# Nanobody variants against a WYL domain-containing protein

The target was a WYL domain-containing protein from Oscillatoriales.

Target sequence: MFNEKTIEKIRASIFIALGDKDFFTRSQLLEALNRTGLKISSSQFTRDVELLSQCNIKGFTHFKYDKGYDRKSCEAMIAYRSLATSRGRAQAVYHLNTIIDLLEDNDNEQRSDYTTIECEATTVC

Starting nanobody, numbered sequentially rather than by an antibody scheme: QVQLVESGGGLVRTGGSLRLSCAASGSISSDLFFKWYRQAPGLQREWIATINDDGNTGYASSVEGRFTGSRENEETVYLYLNNLEPEDTAVYYCEVVDIRTLRSYWGQGTQVTVSS

The predicted pose of the binder on its target:
């Protein structure tokens, strides 16, 4: 139940921020974060990107020279920032890959048993 | 059925203030994203503010520092319009997105007119 509400909020934030768009520049993603109430400074954005790059976050791709972010990278950034804002950085890093796995479920219906997913502890970075 | 009621618009002098409200009712969840837009005559509707389900806010640069959104409760938000300018004259719309269903609902709008 609690984890489902967390997933619902992150999924809604992704939907509201990204719509149907599959690619964002740095400035576009910063504005998308602003539009969901997850505004951060440009310097914090850079720190978030560096952190996610170092922590083997599923689907996250850091492009040199800020060429932009594919949809999966945008989703990871939004999920991370949503978790970090509500739960703090350490908890956000700890849970992020588990959250991404749940978001990647192509099932529009609830999973049959959402509480049975046991996730490995994420390396603290 | 979801119903949205915006209110609080009116006529105000340059430099004046107004408080808009948006109240959602009907068959919706209690976890709502509220977004404010405005549309001046002959222009496209413009996003101006978001109040998310946690009460955190975002603003378009055109209004940041002058407009403030706040959450009254899970179904009602306010938008405080300060230091109004004639360029702020528009119909102001509230959109609500139910975070569980991702369905979005719109109100009828409330007119704000700023005289010089």
């Amino acid at each position: 139940m609690f984890n489902e509400k967390t997933i619902e909020k992150i999924r809604a934030s992704i939907f509201i921020a990204l719509g149907d768009k599959d690619f964002f520049t740095r400035s576009q993603l910063l504005e998308a974060l602003n539009r969901t109430g997850l505004k951060i400074s440009s310097s914090q954005f850079t720190r978030d990107v560096e952190l996610l790059s170092q922590c083997n976050i599923k689907g996250f791709t850091h492009f040199k020279y800020d060429k932009g972010y594919d949809r999966k990278s945008c989703e990871a950034m939004i999920a991370y920032r949503s978790l970090a804002t509500s739960r703090g950085r350490a908890q956000a890093v700890y849970h992020l890959n588990t959250i991404i796995d749940l978001l990647e479920d192509n099932d529009n219906e609830q999973r049959s048993d959402y509480t049975t997913i046991e996730c490995e502890a994420t390396t603290v970075c | 059925q979801v119903q949205l009621v915006e209110s609080g618009g009116g006529l105000v002098r340059t430099g004046g203030s107004l408080r808009l409200s948006c109240a959602a009712s009907g068959s919706i969840s209690s976890d709502l994203f509220f977004k404010w837009y405005r549309q001046a005559p002959g222009l496209q509707r413009e996003w101006i503010a978001t109040i998310n389900d946690d009460g955190n806010t975002g603003y378009a640069s055109s209004v940041e520092g002058r407009f403030t959104g706040s959450r009254e409760n899970e179904e009602t938000v306010y938008l405080y319009l300060n230091n109004l300018e004639p360029e702020d004259t528009a119909v102001y719309y509230c959109e609500v997105v139910d975070i569980r269903t991702l369905r979005s609902y719109w109100g009828q709008g409330t007119q704000v007119t700023v005289s010089s």

All structures and binding effects described here were predicted by computation, and none was measured.

## Variant 1: p.Gly58Ser

Predicted engagement of the target by the p.Gly58Ser variant waned sharply relative to the starting design. Gly58, in CDR2, had only grazed target Asn34 and Gly37, and with serine there the nanobody could not be placed reliably. The position may lack room for a side chain or need glycine's backbone freedom. The starting design remained the current lead.

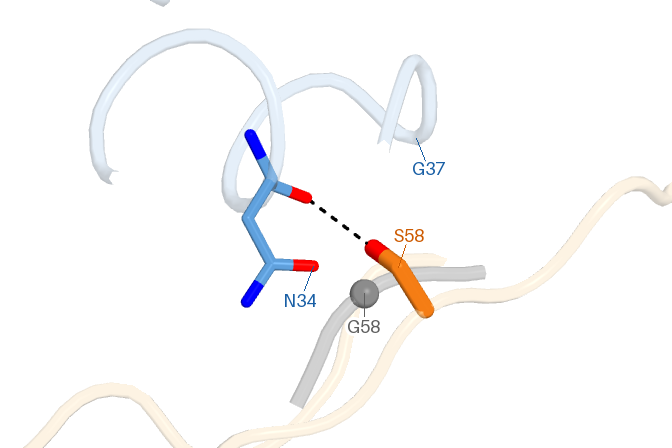
Close-up of p.Gly58Ser with target Asn34 and Gly37, with old side chains in gray, new ones in orange and target residues in blue. The close-ups each come from a single predicted structure, whose polar contacts are dashed; the discussion ignores those that don't recur across predictions.

## Variant 2: p.Asp53Glu

When p.Asp53Glu was applied, contact with the target was predicted to strengthen. In CDR2, Asp53 had rested against target Lys9 and formed a salt bridge with it. Glutamate, with the same charge and one more methylene, still lay against that lysine but lost the bridge, so the contacts did not explain the gain. This variant became the current lead.

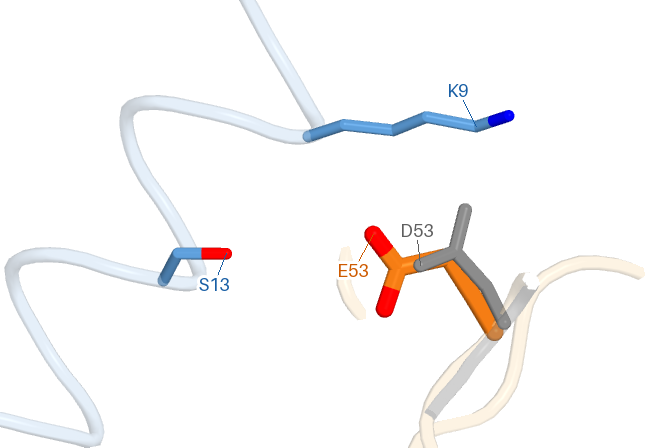
The p.Asp53Glu site with target Lys9 and Ser13.

## Variant 3: p.Asp54Asn and p.Val97Ile

Next came p.Asp54Asn with p.Val97Ile, a pair that helped predicted binding. In CDR2, neutral Asn54 replaced a salt bridge to target Lys9 with a hydrogen bond. In CDR3, Ile97 kept valine's contact with target Ile16. An amide may cost less to bury than a charge, and isoleucine may fill the nonpolar contact better, but neither mutation was tested alone. Both were carried forward.

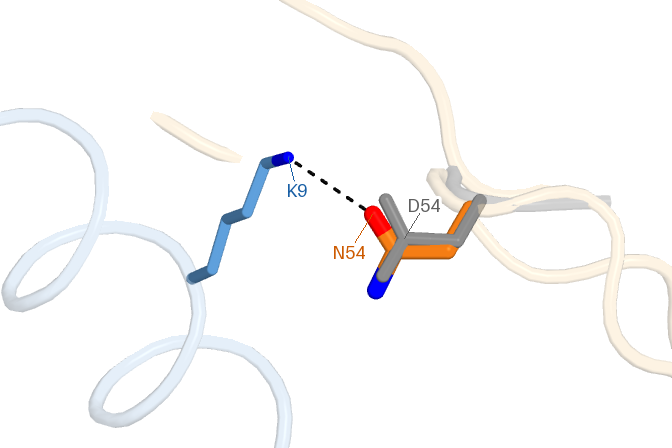
The p.Asp54Asn site with target Lys9.

## Variant 4: p.Thr50Leu

Within CDR2, p.Thr50Leu strongly disfavored modelled binding. Thr50 had nestled against target Arg35 and Thr36 while hydrogen-bonding to the backbone of that arginine. Leucine gave no dependable bound arrangement. It is bulkier and has no hydroxyl, which suggested that this spot suited a small side chain able to satisfy a backbone polar group. The current lead was kept.

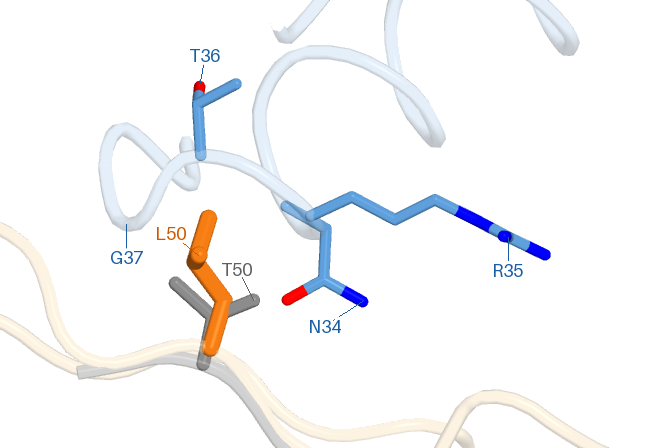
The p.Thr50Leu variant laid onto the earlier design's pose, with target Asn34, Arg35, Thr36 and Gly37.

## Variant 5: p.Asn56Glu

Computed engagement of the target by the p.Asn56Glu variant waned. Both the old and the new CDR2 side chain lay against target Gly37, leaving no lost contact to account for the result. Possibly a longer, charged group was costly beside a glycine, which offers no countercharge. The mutation was dropped.

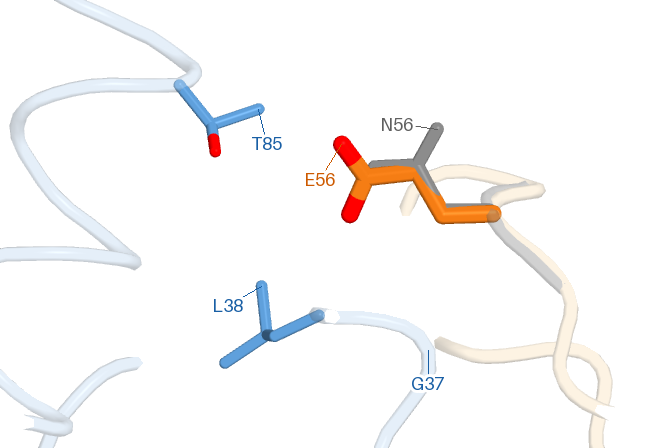
The p.Asn56Glu site with target Gly37, Leu38 and Thr85.

## Variant 6: p.Phe33Leu and p.Tyr59Leu

With p.Phe33Leu and p.Tyr59Leu applied, binding was expected to weaken greatly. Phe33 in CDR1 had covered target Ile16 and Thr36, and the backbone of Tyr59 in CDR2 had hydrogen-bonded to target Asn34. No trustworthy complex emerged for the variant. Losing the broad phenyl surface was a plausible cause, although the two mutations could not be separated. Neither was kept.

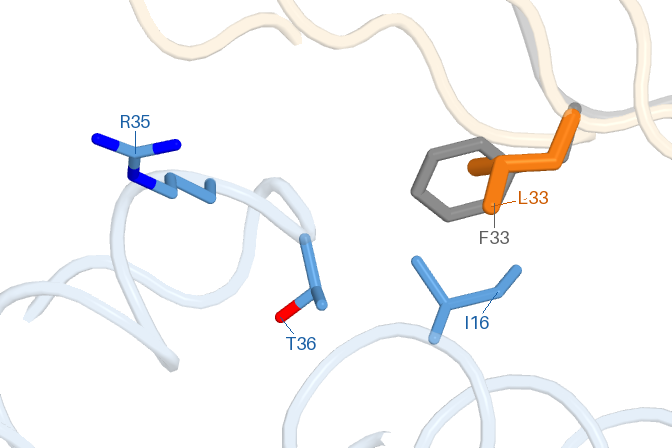
The p.Phe33Leu site, with the variant laid onto the earlier design's pose beside target Ile16, Arg35 and Thr36.

## Variant 7: p.Asp31Trp and p.Phe33Ala

As for p.Asp31Trp with p.Phe33Ala, the pair badly hurt predicted binding. These CDR1 mutations removed both the carboxylate that had paired with target Lys5 and the ring that had met target Ile16 and Thr36. The nanobody's placement became uncertain. Either loss, or tryptophan's bulk, could have been responsible. The current lead stood.

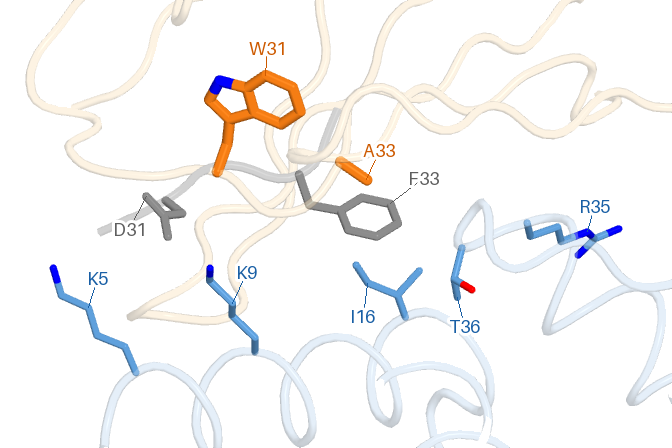
The p.Phe33Ala and p.Asp31Trp sites with target Lys5, Lys9, Ile16, Arg35 and Thr36.

## Variant 8: p.Phe33Arg and p.Thr50Ile

Together, p.Phe33Arg in CDR1 and p.Thr50Ile in CDR2 disfavored modelled binding. Arg33 traded the ring's contacts with target Ile16 and Thr36 for a hydrogen bond to target Ser13. Ile50 touched target Ile16, Arg35 and Thr36 but could not make threonine's hydrogen bond.

Elsewhere, binder Asn54 lost its bond to target Lys9, and binder Asn56 lost touch with target Gly37. The new contacts apparently did not repay these losses, and the pair was set aside.

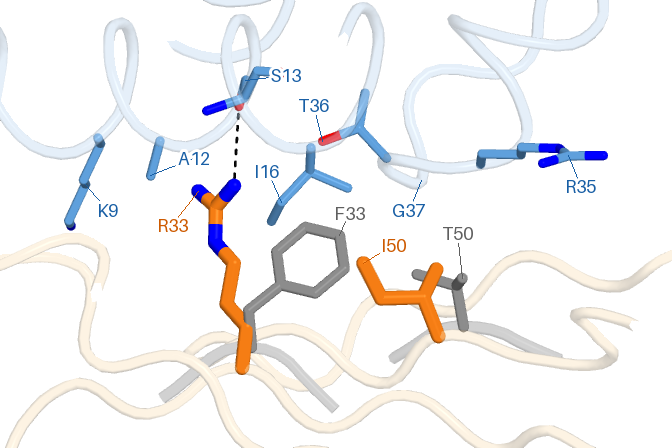
The p.Thr50Ile and p.Phe33Arg sites with target residues including Ser13, Ile16, Arg35 and Thr36.

## Variant 9: p.Thr57Glu and p.Tyr59Ser

Predicted engagement by the variant carrying p.Thr57Glu and p.Tyr59Ser persisted essentially unchanged. In CDR2, residue 57 only brushed target Gly37, whether threonine or glutamate. Ser59 retained the hydrogen bond to target Asn34, presumably because it came from the binder's backbone and needed no ring. The current lead was retained.

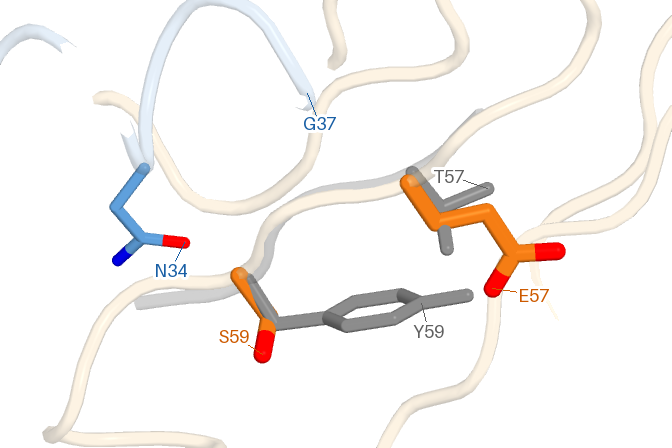
The p.Tyr59Ser and p.Thr57Glu sites with target Asn34 and Gly37.

## Variant 10: p.Tyr59Ser

When p.Tyr59Ser was applied alone, computed binding stayed about the same. The backbone bond to target Asn34 again survived. Taken with the previous variant, this suggested that serine could stand in for tyrosine and that p.Thr57Glu had made little difference. The current lead kept Tyr59.

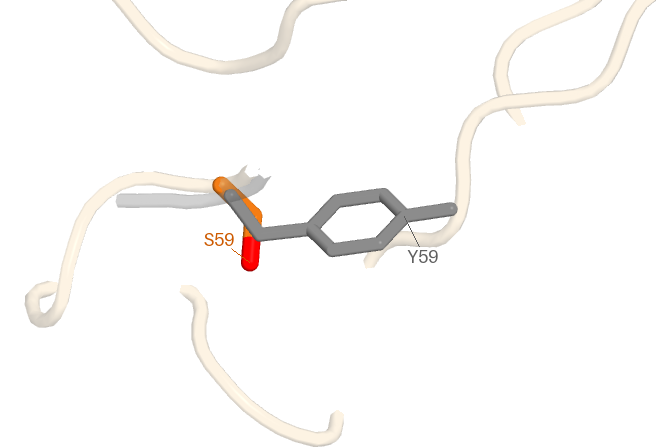
The p.Tyr59Ser site, with no target residue near enough to draw.

## Variant 11: p.Ser30Gly and p.Tyr59Phe

Then came p.Ser30Gly with p.Tyr59Phe, which helped predicted binding. In CDR1, Ser30 had skimmed target Lys5, whereas Gly30 skimmed target Glu8. Phe59 kept the CDR2 backbone bond to target Asn34.

The clearest change lay in CDR3, where the unmutated Arg100 gained a salt bridge with target Glu8. A small adjustment of the loops may have brought the charges together, though neither mutation could be credited alone. This variant became the current lead.

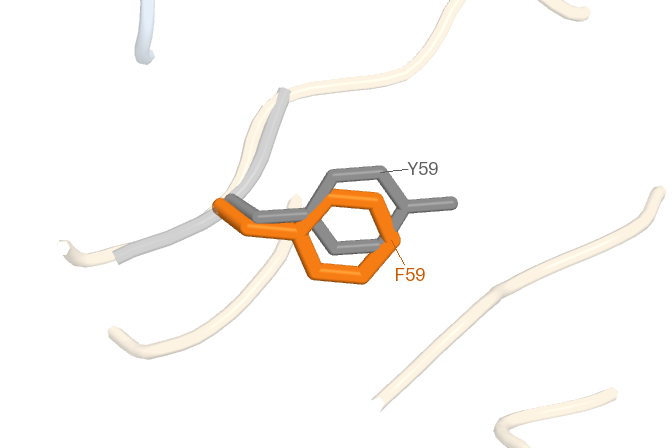
The p.Tyr59Phe site, with no target residue near enough to draw.

## Variant 12: p.Arg100Asp and p.Leu102Tyr

Within CDR3, p.Arg100Asp and p.Leu102Tyr strongly disfavored modelled binding. Arg100 had lain along target Glu8 and paired with its charge, while Asp100 put a second negative charge beside it. Tyr102 preserved leucine's contacts with target Ala12 and Phe15, and binder Asp31 gained a salt bridge to target Lys9. Turning attraction into repulsion seemed the likeliest cause, although a cost from tyrosine was not excluded. Both mutations were dropped.

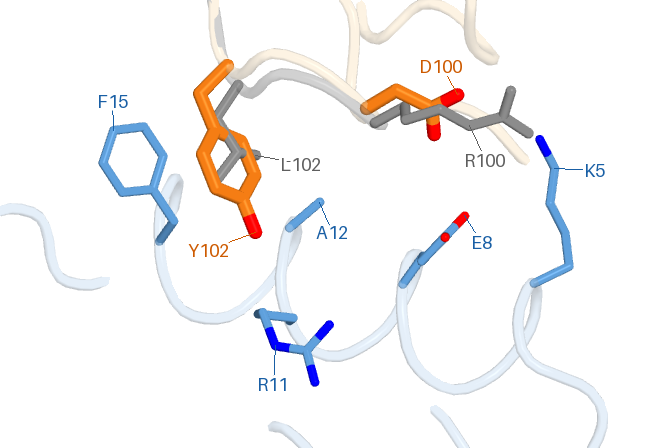
The p.Leu102Tyr and p.Arg100Asp sites with target Lys5, Glu8, Arg11, Ala12 and Phe15.

## Variant 13: p.Asn52His and p.Leu102Pro

Computed engagement waned steeply with p.Asn52His and p.Leu102Pro. Asn52 in CDR2 had hydrogen-bonded to the backbone of target Thr36, and Leu102 in CDR3 had leaned on target Ala12 and Phe15. The variant yielded no reliable binding geometry. Histidine may not fit where the amide did, and proline offers less nonpolar reach while constraining the backbone, so either could have contributed. The current lead was unchanged.

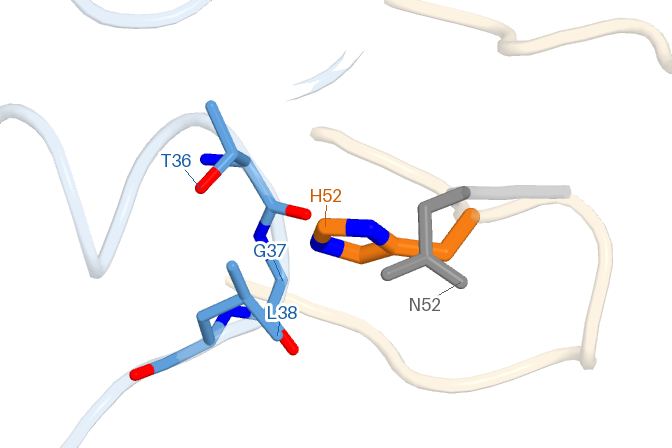
The p.Asn52His site, with the variant laid onto the earlier design's pose beside target Thr36, Gly37 and Leu38.

## Variant 14: p.Phe33Trp and p.Arg100Tyr

When p.Phe33Trp and p.Arg100Tyr were applied, binding was predicted to weaken greatly. Trp33 in CDR1 still met target Ile16 and Thr36 and also reached target Ser13. Tyr100 in CDR3 touched target Glu8 without a salt bridge.

Binder Asp31 gained a bridge to target Lys9, but binder Asn54 lost its bond to that lysine, and binder Thr50 parted from target Thr36. The larger ring may have displaced CDR2, the missing charge may have mattered, or both. Neither mutation was kept.

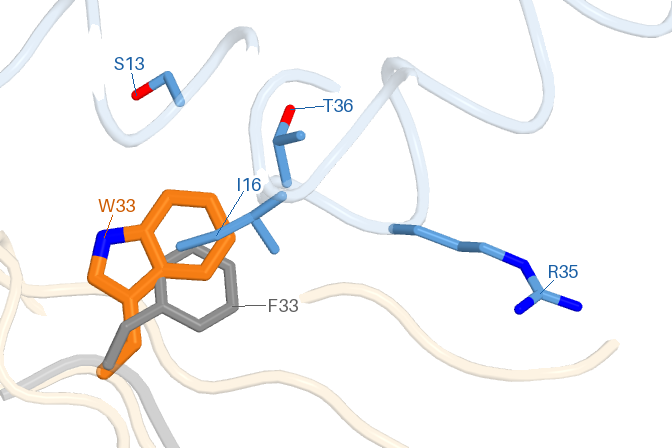
The p.Phe33Trp site with target Ser13, Ile16, Arg35 and Thr36.

## Variant 15: p.Phe33Arg and p.Glu53Asp

As for p.Phe33Arg with p.Glu53Asp, the combination severely hurt predicted binding. Arg33 in CDR1 touched target Ile16 and hydrogen-bonded to target Ser13 and the backbone of target Lys9, but lacked the ring's contact with target Thr36. Asp53 in CDR2 regained its bridge to target Lys9, and binder Lys35 reached target Ile16.

As in the earlier Arg33 variant, binder Asn54 and Asn56 lost their contacts, hinting that arginine disturbed CDR2. Undoing the favorable p.Asp53Glu may have added to the cost. The pair was not adopted.

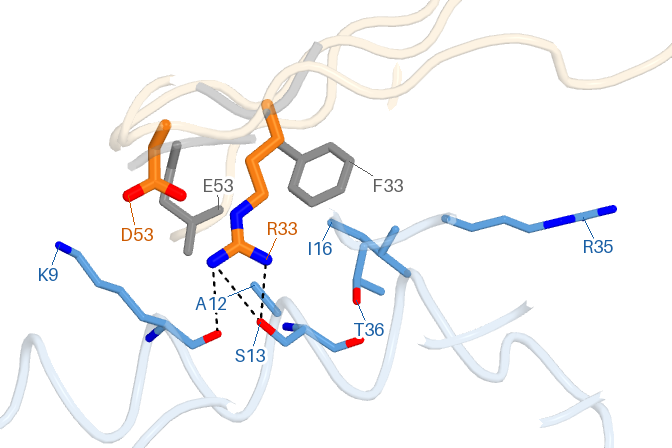
The p.Phe33Arg and p.Glu53Asp sites with target residues including Lys9, Ser13, Ile16 and Thr36.

## Final design

Variant 11 was the best overall, carrying p.Ser30Gly, p.Asp53Glu, p.Asp54Asn, p.Tyr59Phe and p.Val97Ile. Its predicted binding was far better than that of the starting design, and its interface was modelled with confidence.

Final sequence: QVQLVESGGGLVRTGGSLRLSCAASGSISGDLFFKWYRQAPGLQREWIATINENGNTGFASSVEGRFTGSRENEETVYLYLNNLEPEDTAVYYCEVIDIRTLRSYWGQGTQVTVSS

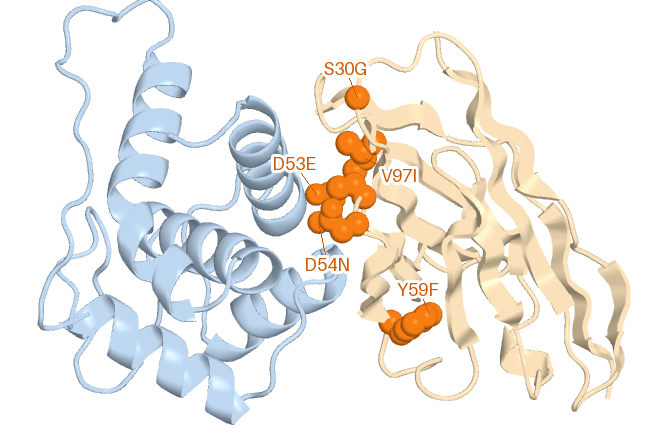
The whole final complex, with the target in pale blue, the binder in pale orange and side chains that differ from the start as orange spheres.

## What the predictions favored

The predictions favored a nonpolar center: binder Phe33 and Ile97 against target Ile16, and binder Ile99 and Leu102 around target Ala12, with the leucine also reaching target Phe15. Along target residues 35 to 37 they favored the binder's compact polar Thr50, Asn52 and Asn56, the first two bonding to the target backbone. Binder position 59 bonded through its own backbone and accepted tyrosine, serine or phenylalanine.

Around this center, binder Asp31, Glu64 and Arg100 paired with target Lys5, Lys39 and Glu8, respectively. Target Lys9 was well served by packing from binder Glu53 and a hydrogen bond from binder Asn54, without a salt bridge.

The clearest changes to avoid were serine at binder position 58, leucine at 50 and glutamate at 56. Every variant that replaced binder Phe33, Arg100 or Leu102 also fared worse, though always with a second mutation present, and in none of them did new contacts rescue predicted binding.